# Fitting a helical minibinder to a TFIIB-type zinc ribbon protein

The chemical problem at this site is how to cover a long, mostly helical surface where aromatic and aliphatic side chains lie among charged ones. A binder has to shield the oily parts from water without stranding a charge or crowding a neighbor. The target is a TFIIB-type zinc ribbon-containing protein from Euryarchaeota, and the starting binder has 75 residues and three helices.

Target sequence: MEKPCSICGVSFSEELPKSGDDILCRRCKEIVDLNKKKKNFNSREVKKALKKASFIDPTGNHHFLCYYTGVPCDVETGFKSDNSGLWHAFDLTFDHLNPSYGYGIKGEELAVCLNIVNQIKSNIPASVFKEFLILLAKKFEQENSSKYDPDFKHQLSDLLYARHSK

Starting binder: MEEKFEKFLENPENGALFERFKELYSELRESLPKLLEAIRNPEKRKQLKKREKEFFKVLQELVKVFKEMKRRFFS

This is the structural model for those sequences.
């Protein structure tokens, strides 16, 4: 029995590749490599952020959850040839938690983030933006603006999973 | 920051933005199961592109309204 993936925690029957001292499944290794190549992010911080965001839902499916919203991020858009651009809203990306330390500081702590959330947040510090989101959510709850209470986050997760299953 | 947020919403223009945000959220919630059905049900597969356009149109407008509320709140 090989050790599970260091990021997602899932066990595989095959021997998994190594990345430094880590053992990563092929999917997680590809995410790390892609973001190292494209964004010049520190791979140690990328791995740490992905591990923190990792979640296995009640049906056994693995997700990477957005730091701010808890909504699963889409990790497979890079494998789709469709250039519509619509589904990029849900792309997994990385956000700098402490941008006040300046541009290009290596080792700066990262968080997994939905592309649309990262675009909305822009350069507002993570803690301040998170507080704003909490206040907005609290106001929604007080006003009972939703007449029906299905788990909208759960439905979004189903949407992303269903899209990639077929 | 809570007191600032409550006073922010008391301004009629900001309150109108928040009402629009709530309307768009409701529309998004109505659109989501229709898109799921178009993905999951082969009989509905021809509707998929239409349901995608409907869902993402609402999402894009929601993001625009969210950005404007954020801009005004942090200005």
């Amino acid at each position: 029995m090989e050790k599970p993936c260091s990021i997602c925690g899932v066990s595989f029957s095959e021997e998994l590749p190594k990345s430094g001292d880590d053992i990563l499944c092929r999917r997680c290794k590809e995410i790390v490599d892609l973001n190292k190549k494209k964004k010049n992010f520190n791979s140690r911080e990328v791995k740490k952020a992905l591990k923190k965001a990792s979640f296995i839902d009640p049906t056994g499916n693995h997700h990477f959850l957005c730091y701010y919203t808890g909504v699963p991020c889409d990790v497979e858009t890079g494998f789709k040839s469709d250039n519509s651009g619509l589904w990029h809203a849900f792309d997994l990306t990385f956000d700098h938690l402490n941008p006040s330390y300046g541009y290009g500081i290596k080792g700066e702590e990262l968080a997994v983030c939905l592309n649309i959330v990262n675009q909305i947040k822009s350069n507002i510090p993570a803690s301040v933006f998170k507080e704003f989101l909490i206040l907005l959510a609290k106001k929604f709850e007080q006003e009972n603006s939703s007449k029906y209470d299905p788990d909208f986050k759960h439905q979004l997760s189903d949407l992303l999973y269903a899209r990639h299953s077929k | 920051m809570e007191e600032k947020f409550e006073k922010f919403l008391e301004n009629p223009e900001n309150g109108a933005l928040f009402e629009r945000f709530k309307e768009l959220y409701s529309e998004l919630r109505e659109s989501l199961p229709k898109l799921l059905e178009a993905i999951r049900n082969p009989e509905k597969r021809k509707q998929l592109k239409k349901r995608e356009k409907e869902f993402f149109k609402v999402l894009q407008e929601l993001v625009k309204v969210f950005k404007e509320m954020k801009r005004r709140f942090f200005s």

All structures and binding changes here are computed predictions, and none is confirmed by measurement. Each candidate is made from the current lead, the best design so far, and compared with it. Every residue mentioned with a number above 75 belongs to the target, and the rest belong to the binder.

## 1. Leu28Trp and Arg29Gln

Leu28 and Arg29, neighbors on binder helix 2, both rest against the target's Phe152. Relative to the starting design, mutating the pair is predicted to improve binding. Trp28 keeps Phe152 and also reaches Leu156, while Gln29 stays on Phe152. A few contacts elsewhere lapse, including binder Leu32 with Leu159. The larger indole plausibly covers more hydrophobic surface, but neither mutation is tested alone. Both carry forward in the new lead.

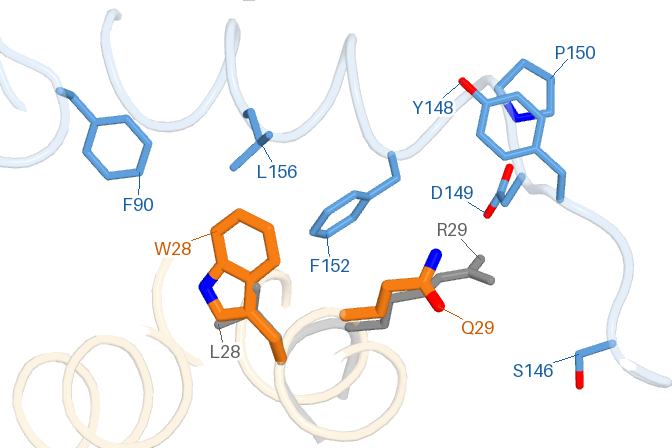
Leu28Trp and Arg29Gln near target Phe152 and Leu156, with old side chains in gray, new ones in orange and target residues in blue. Throughout, dashed lines are the polar contacts of just the one model drawn; the text counts only contacts that most of the models share.

## 2. Phe55Leu

Phe55, on binder helix 3, lies against the target's Phe90 and Leu159. The predicted change in binding for Phe55Leu is a large decrease. Leu55 touches Leu86 in place of both partners, and the adjacent Phe56 loses Trp87. Leucine is still hydrophobic, but it probably lacks the reach and flat face needed to bridge these two parts of the target. The lead keeps Phe55.

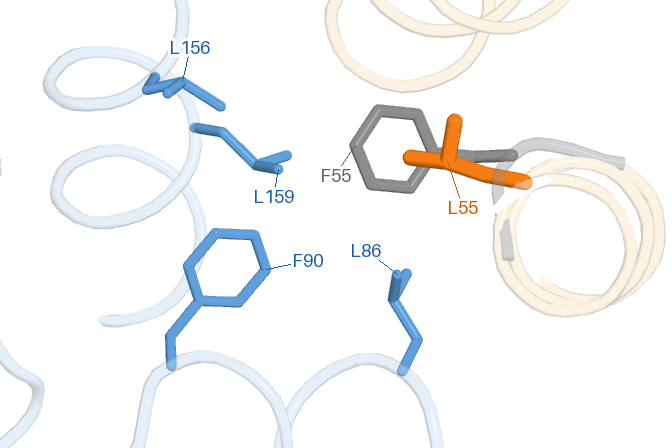
Phe55Leu among target Leu86, Phe90, Leu156 and Leu159.

## 3. Phe56Ser and Phe74His

Both positions are on helix 3. Phe56 covers the target's Leu86, Trp87 and Phe90, and Phe74 covers Ile124, Val128 and Phe132. In simulations of the complex, this candidate binds far less favorably than the current lead. It has no reliable bound arrangement, so new contacts cannot be assigned. Making two well-separated hydrophobic contacts polar at once is a likely cause, and the pair is dropped.

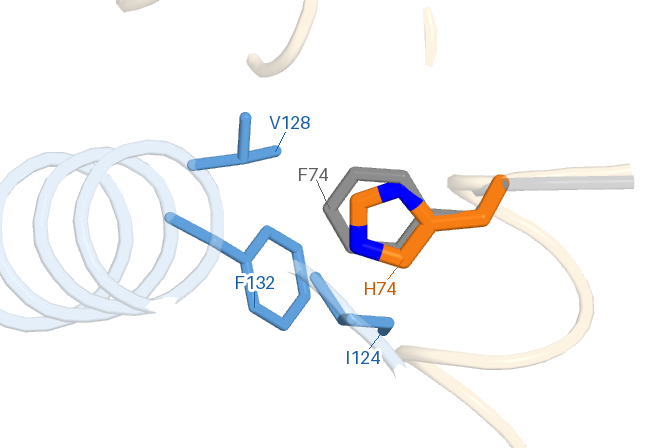
Phe74His, overlaid on the earlier design's pose, beside target Ile124, Val128 and Phe132.

## 4. Phe55Met

Methionine now replaces the ring that spans target Phe90 and Leu159. Its predicted effect is to reduce binding, though less severely than leucine does. Met55 likewise touches only Leu86, and Phe56 loses both Trp87 and Phe90. Two nonaromatic replacements give up the same partners, which suggests that the ring's shape matters beyond its oiliness. The lead is unchanged.

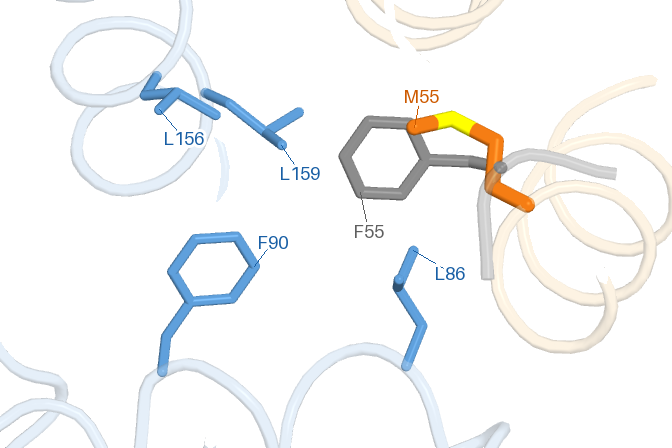
Phe55Met with target Leu86, Phe90, Leu156 and Leu159.

## 5. Glu2Trp and Lys67Leu

Glu2, on helix 1, touches the target's Leu135, and Lys67, on helix 3, leans on Ile120. Together the mutations give a decrease in computed binding. Trp2 spreads over Leu135, Lys138, Lys139 and Gln142, and Leu67 keeps Ile120, while binder Phe5 loses Phe132 and Tyr25 loses Phe152. Trading an acid near target lysines for an indole may cost electrostatic attraction, although the two mutations cannot be separated. Neither is kept.

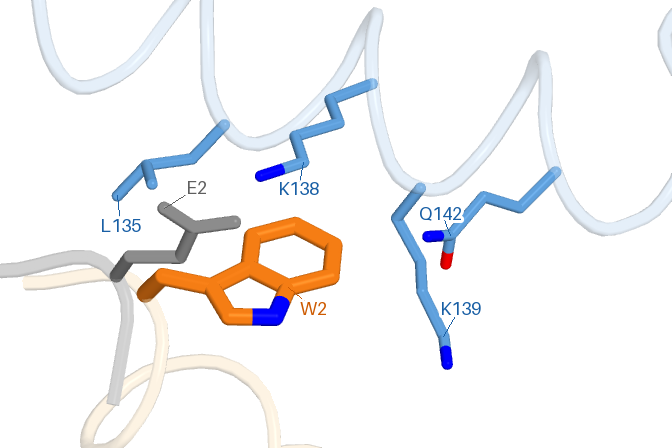
Glu2Trp beside target Leu135, Lys138, Lys139 and Gln142.

## 6. Lys22Thr

Lys22, on helix 2, lies across the target's Phe140 and forms a salt bridge with Glu143. In the modelled complex, Lys22Thr binds far less favorably than the current lead, and its position on the target is uncertain. Lysine offers a hydrocarbon stem for the ring and a positive tip for the acid. Short, neutral threonine probably does neither job well, so Lys22 stays.

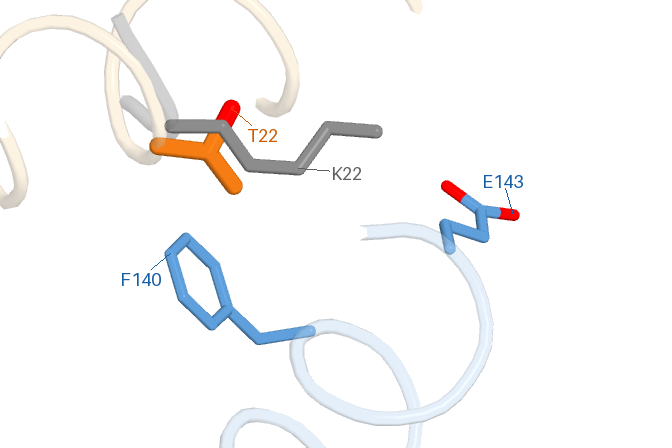
Lys22Thr, placed on the earlier design's pose, near target Phe140 and Glu143.

## 7. Phe5Met and Phe74Met

Phe5, on helix 1, contacts target Phe132, Leu135, Leu136 and Lys139. Phe74 meets the same Phe132 from helix 3, along with Ile124 and Val128. This double mutation is expected to reduce binding sharply. Met5 no longer reaches Lys139, Met74 no longer reaches Ile124, and binder Met1 slips off Phe132. Flexible chains seem to enclose this patch less well than rigid rings, though each mutation's share is unknown. Both phenylalanines remain.

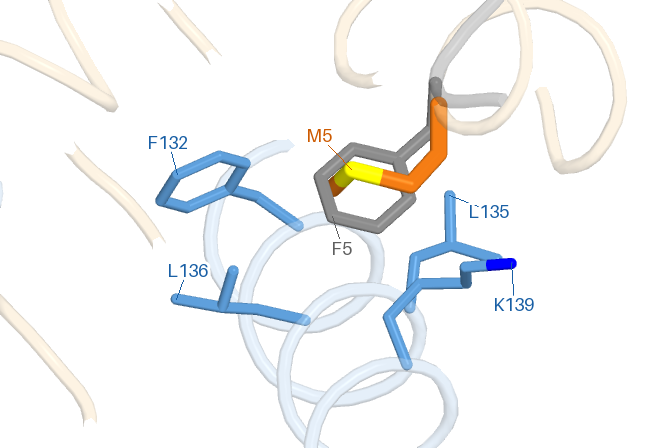
Phe5Met against target Phe132, Leu135, Leu136 and Lys139.

## 8. Tyr25Arg

Tyr25, on helix 2, sits against two target rings, Phe140 and Phe152. The computed result for Tyr25Arg is a large decrease in binding, with no dependable model of the complex. Arginine can stack on aromatic rings, but here it would probably bury a charge with no acid to balance it. The lead retains tyrosine.

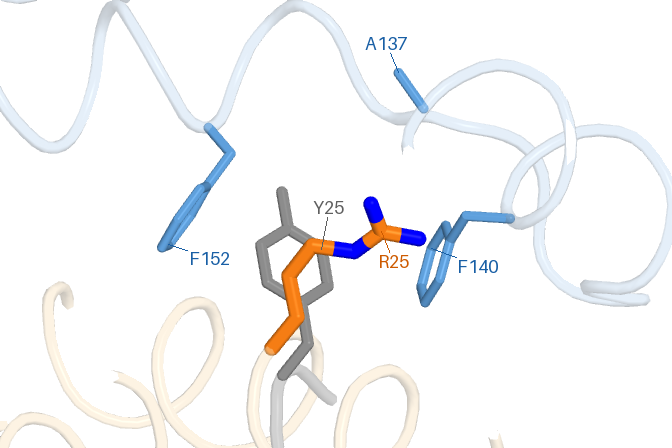
Tyr25Arg, superimposed on the earlier design's pose, with target Ala137, Phe140 and Phe152.

## 9. Lys22Ile and Leu36Arg

On helix 2, Lys22 engages target Phe140 and Glu143, while Leu36 rests on Asp158 and Leu159. In simulations, this candidate binds much less favorably than the current lead and finds no convincing placement. Isoleucine, like threonine, cannot make the salt bridge, which may be explanation enough. Arg36 might pair with Asp158 or disturb the packing on Leu159, but its effect is not isolated. Both mutations are discarded.

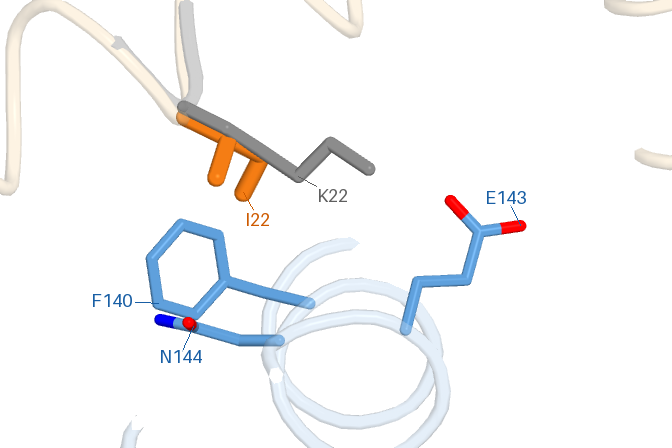
Lys22Ile, laid over the earlier design's pose, near target Phe140, Glu143 and Asn144.

## 10. Phe74Trp

This mutation enlarges the ring at the end of helix 3 that covers target Ile124, Val128 and Phe132. Its predicted effect is to reduce binding. Trp74 keeps the same partners, so the local contacts do not explain the loss. Farther away, binder Glu52 loses its hydrogen bond to Trp87 and Tyr25 leaves Phe152, hinting that the extra bulk shifts the binder. Phe74 stays.

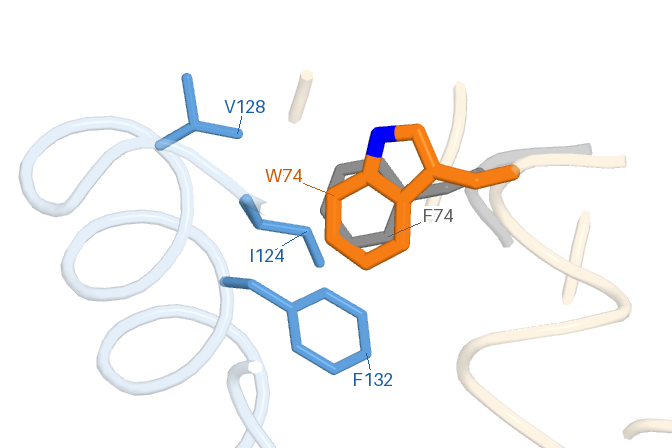
Phe74Trp against target Ile124, Val128 and Phe132.

## 11. Leu32Gln and Leu36Ile

These leucines are one turn apart on helix 2. Leu32 touches target Phe152, Gln155 and Leu156, and Leu36 touches Asp158 and Leu159. The predicted change in binding is a large decrease, and the bound geometry is unresolved. Gln32 would bring a polar amide to a largely oily patch, while Ile36 branches closer to the backbone and may fit differently. Either could be responsible, and neither is adopted.

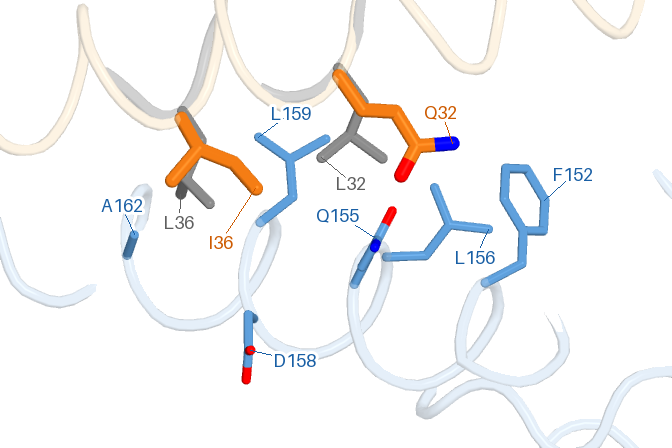
Leu32Gln and Leu36Ile along target Phe152, Gln155, Leu156, Asp158 and Leu159.

## 12. Ser26Val

Ser26, on helix 2, has no persistent contact with the target. In the modelled complex, Ser26Val binds more favorably than the current lead. Val26 meets target Lys147, and binder Gln29 gains a hydrogen bond to that lysine's backbone. Valine probably nestles against the hydrocarbon part of the lysine and steadies this edge of the interface. It joins Trp28 and Gln29 in the new lead.

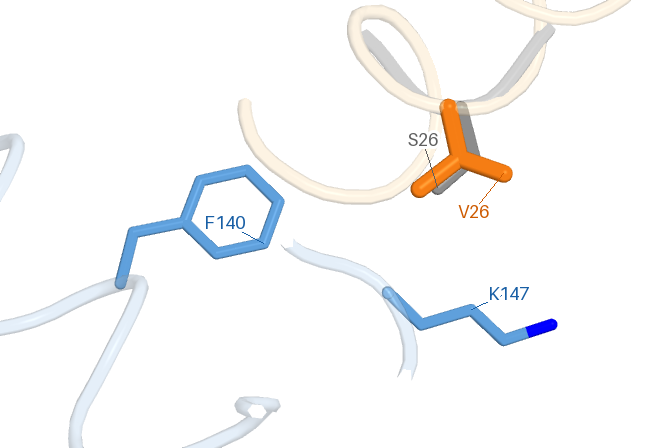
Ser26Val beside target Phe140 and Lys147.

## 13. Leu35Thr and Phe73Met

Leu35, on helix 2, contacts target Trp87 and Leu159, and Phe73, on helix 3, contacts Phe132. The pair of mutations is predicted to reduce binding greatly. Thr35 loses Trp87 and only grazes Leu159, whereas Met73 keeps Phe132. A salt bridge from binder Arg40 to Asp158 appears but does not compensate. A gap left by the smaller threonine is a plausible cause, though it is not tested alone. The lead stands.

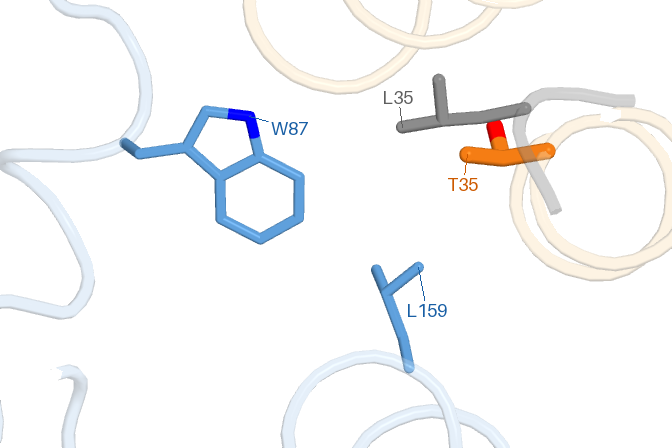
Leu35Thr near target Trp87 and Leu159.

## 14. Phe56Ser

This time the ring covering target Leu86, Trp87 and Phe90 is mutated by itself. The computed change in binding is a decrease. Ser56 retains only Leu86, probably leaving the two target rings more exposed, and Gln29 loses its hydrogen bond to Lys147. The milder loss than in candidate 3 suggests that Phe74His contributed there, although the lead has changed in between. Phe56 is retained.

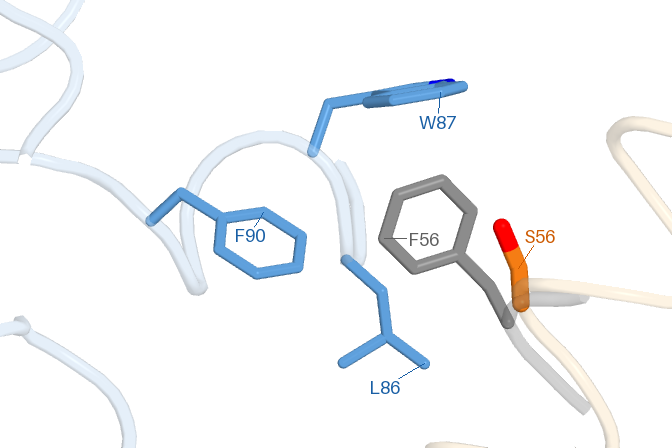
Phe56Ser facing target Leu86, Trp87 and Phe90.

## 15. Phe18Tyr

Phe18, on helix 2, lies against target Leu136, Lys139 and Phe140. In simulations, Phe18Tyr binds about as favorably as the current lead. Tyr18 keeps Lys139 and forms a hydrogen bond to Glu143, but gives up Leu136 and Phe140. Binder Glu19 also no longer sits close to the like-charged Glu143. The polar gains appear to offset the lost packing, and the lead keeps Phe18.

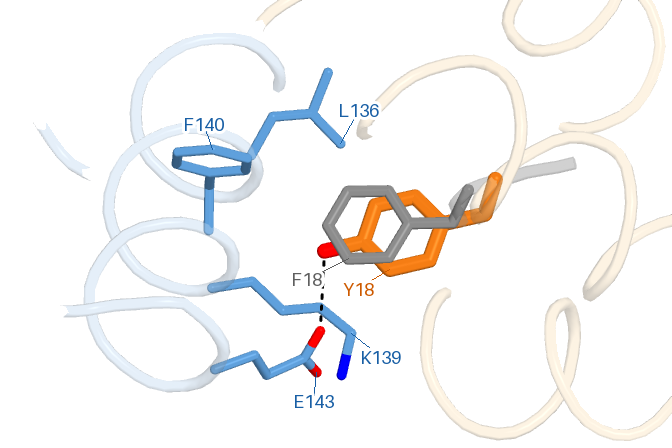
Phe18Tyr among target Leu136, Lys139, Phe140 and Glu143.

## 16. Val26Asp and Phe66Arg

Val26 touches target Lys147, while Phe66, on helix 3, is surrounded by Ile120, Phe129, Phe132, Leu133 and Leu136. These mutations are expected to reduce binding severely, and no trustworthy complex emerges. Asp26 could in principle pair with the lysine, but Arg66 would put a charge into a hydrophobic pocket. That is the likelier cause, although the two are not separated. Neither carries forward.

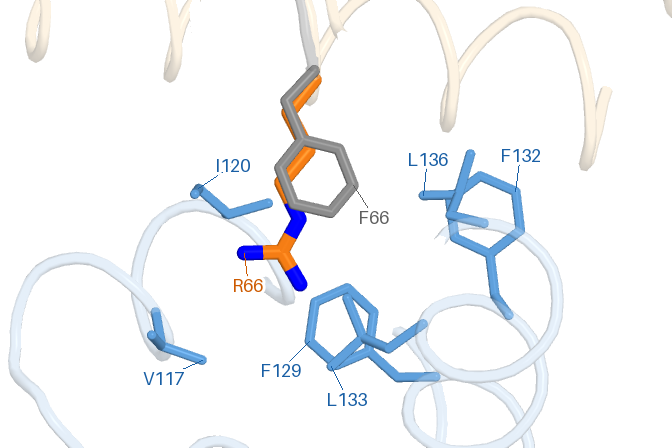
Phe66Arg, overlaid on the earlier design's pose, among target Val117, Ile120, Phe129, Phe132, Leu133 and Leu136.

## 17. Lys70Val

Lys70, on helix 3, donates a hydrogen bond to the backbone of target Ile120 and leans on Ile124. The predicted change in binding for Lys70Val is essentially none. Val70 exchanges those contacts for Phe132, which binder Phe66 now loses. Nonpolar packing seems to make up for the hydrogen bond without adding anything, so Lys70 remains.

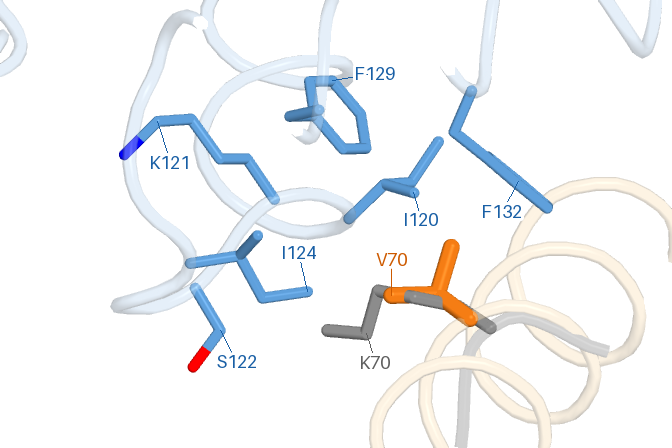
Lys70Val near target Ile120, Ile124, Phe129 and Phe132.

## The resulting design

The best design overall is candidate 12, which carries Ser26Val, Leu28Trp and Arg29Gln. It is predicted to bind far more favorably than the starting binder, and its interface is modelled with confidence.

Final binder: MEEKFEKFLENPENGALFERFKELYVEWQESLPKLLEAIRNPEKRKQLKKREKEFFKVLQELVKVFKEMKRRFFS

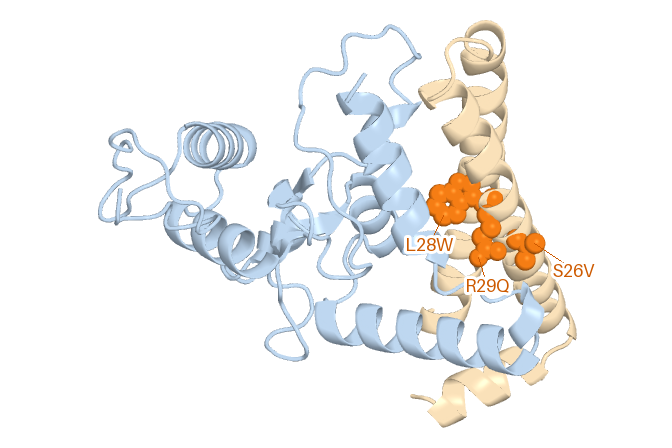
The whole final complex, with the target in pale blue, the binder in pale orange and the side chains that differ from the start as orange spheres.

## What this target wants from a binder

The predictions favor aromatic side chains along the target's hydrophobic surface. Single mutations support binder Phe55 against Phe90 and Leu159, Phe56 against Trp87 and Phe90, Tyr25 against Phe140 and Phe152, and Phe74 against Ile124, Val128 and Phe132. Binder Phe5, Phe66, Phe73, Leu32, Leu35 and Leu36 also look worth keeping, although that evidence comes only from paired mutations.

Binder position 22 appears to need a long, positive side chain, with lysine serving both Phe140 and Glu143 of the target. The predicted gains lie nearby on helix 2: a small hydrophobic valine at 26 against Lys147, and Trp28 together with Gln29 around Phe152. Position 18 tolerates phenylalanine or tyrosine, and position 70 lysine or valine.

The predictions argue against shrinking the main rings, putting charged or small polar groups into hydrophobic patches, and removing the salt bridge at position 22. They also warn against adding bulk where a ring already fits, as tryptophan at position 74 shows.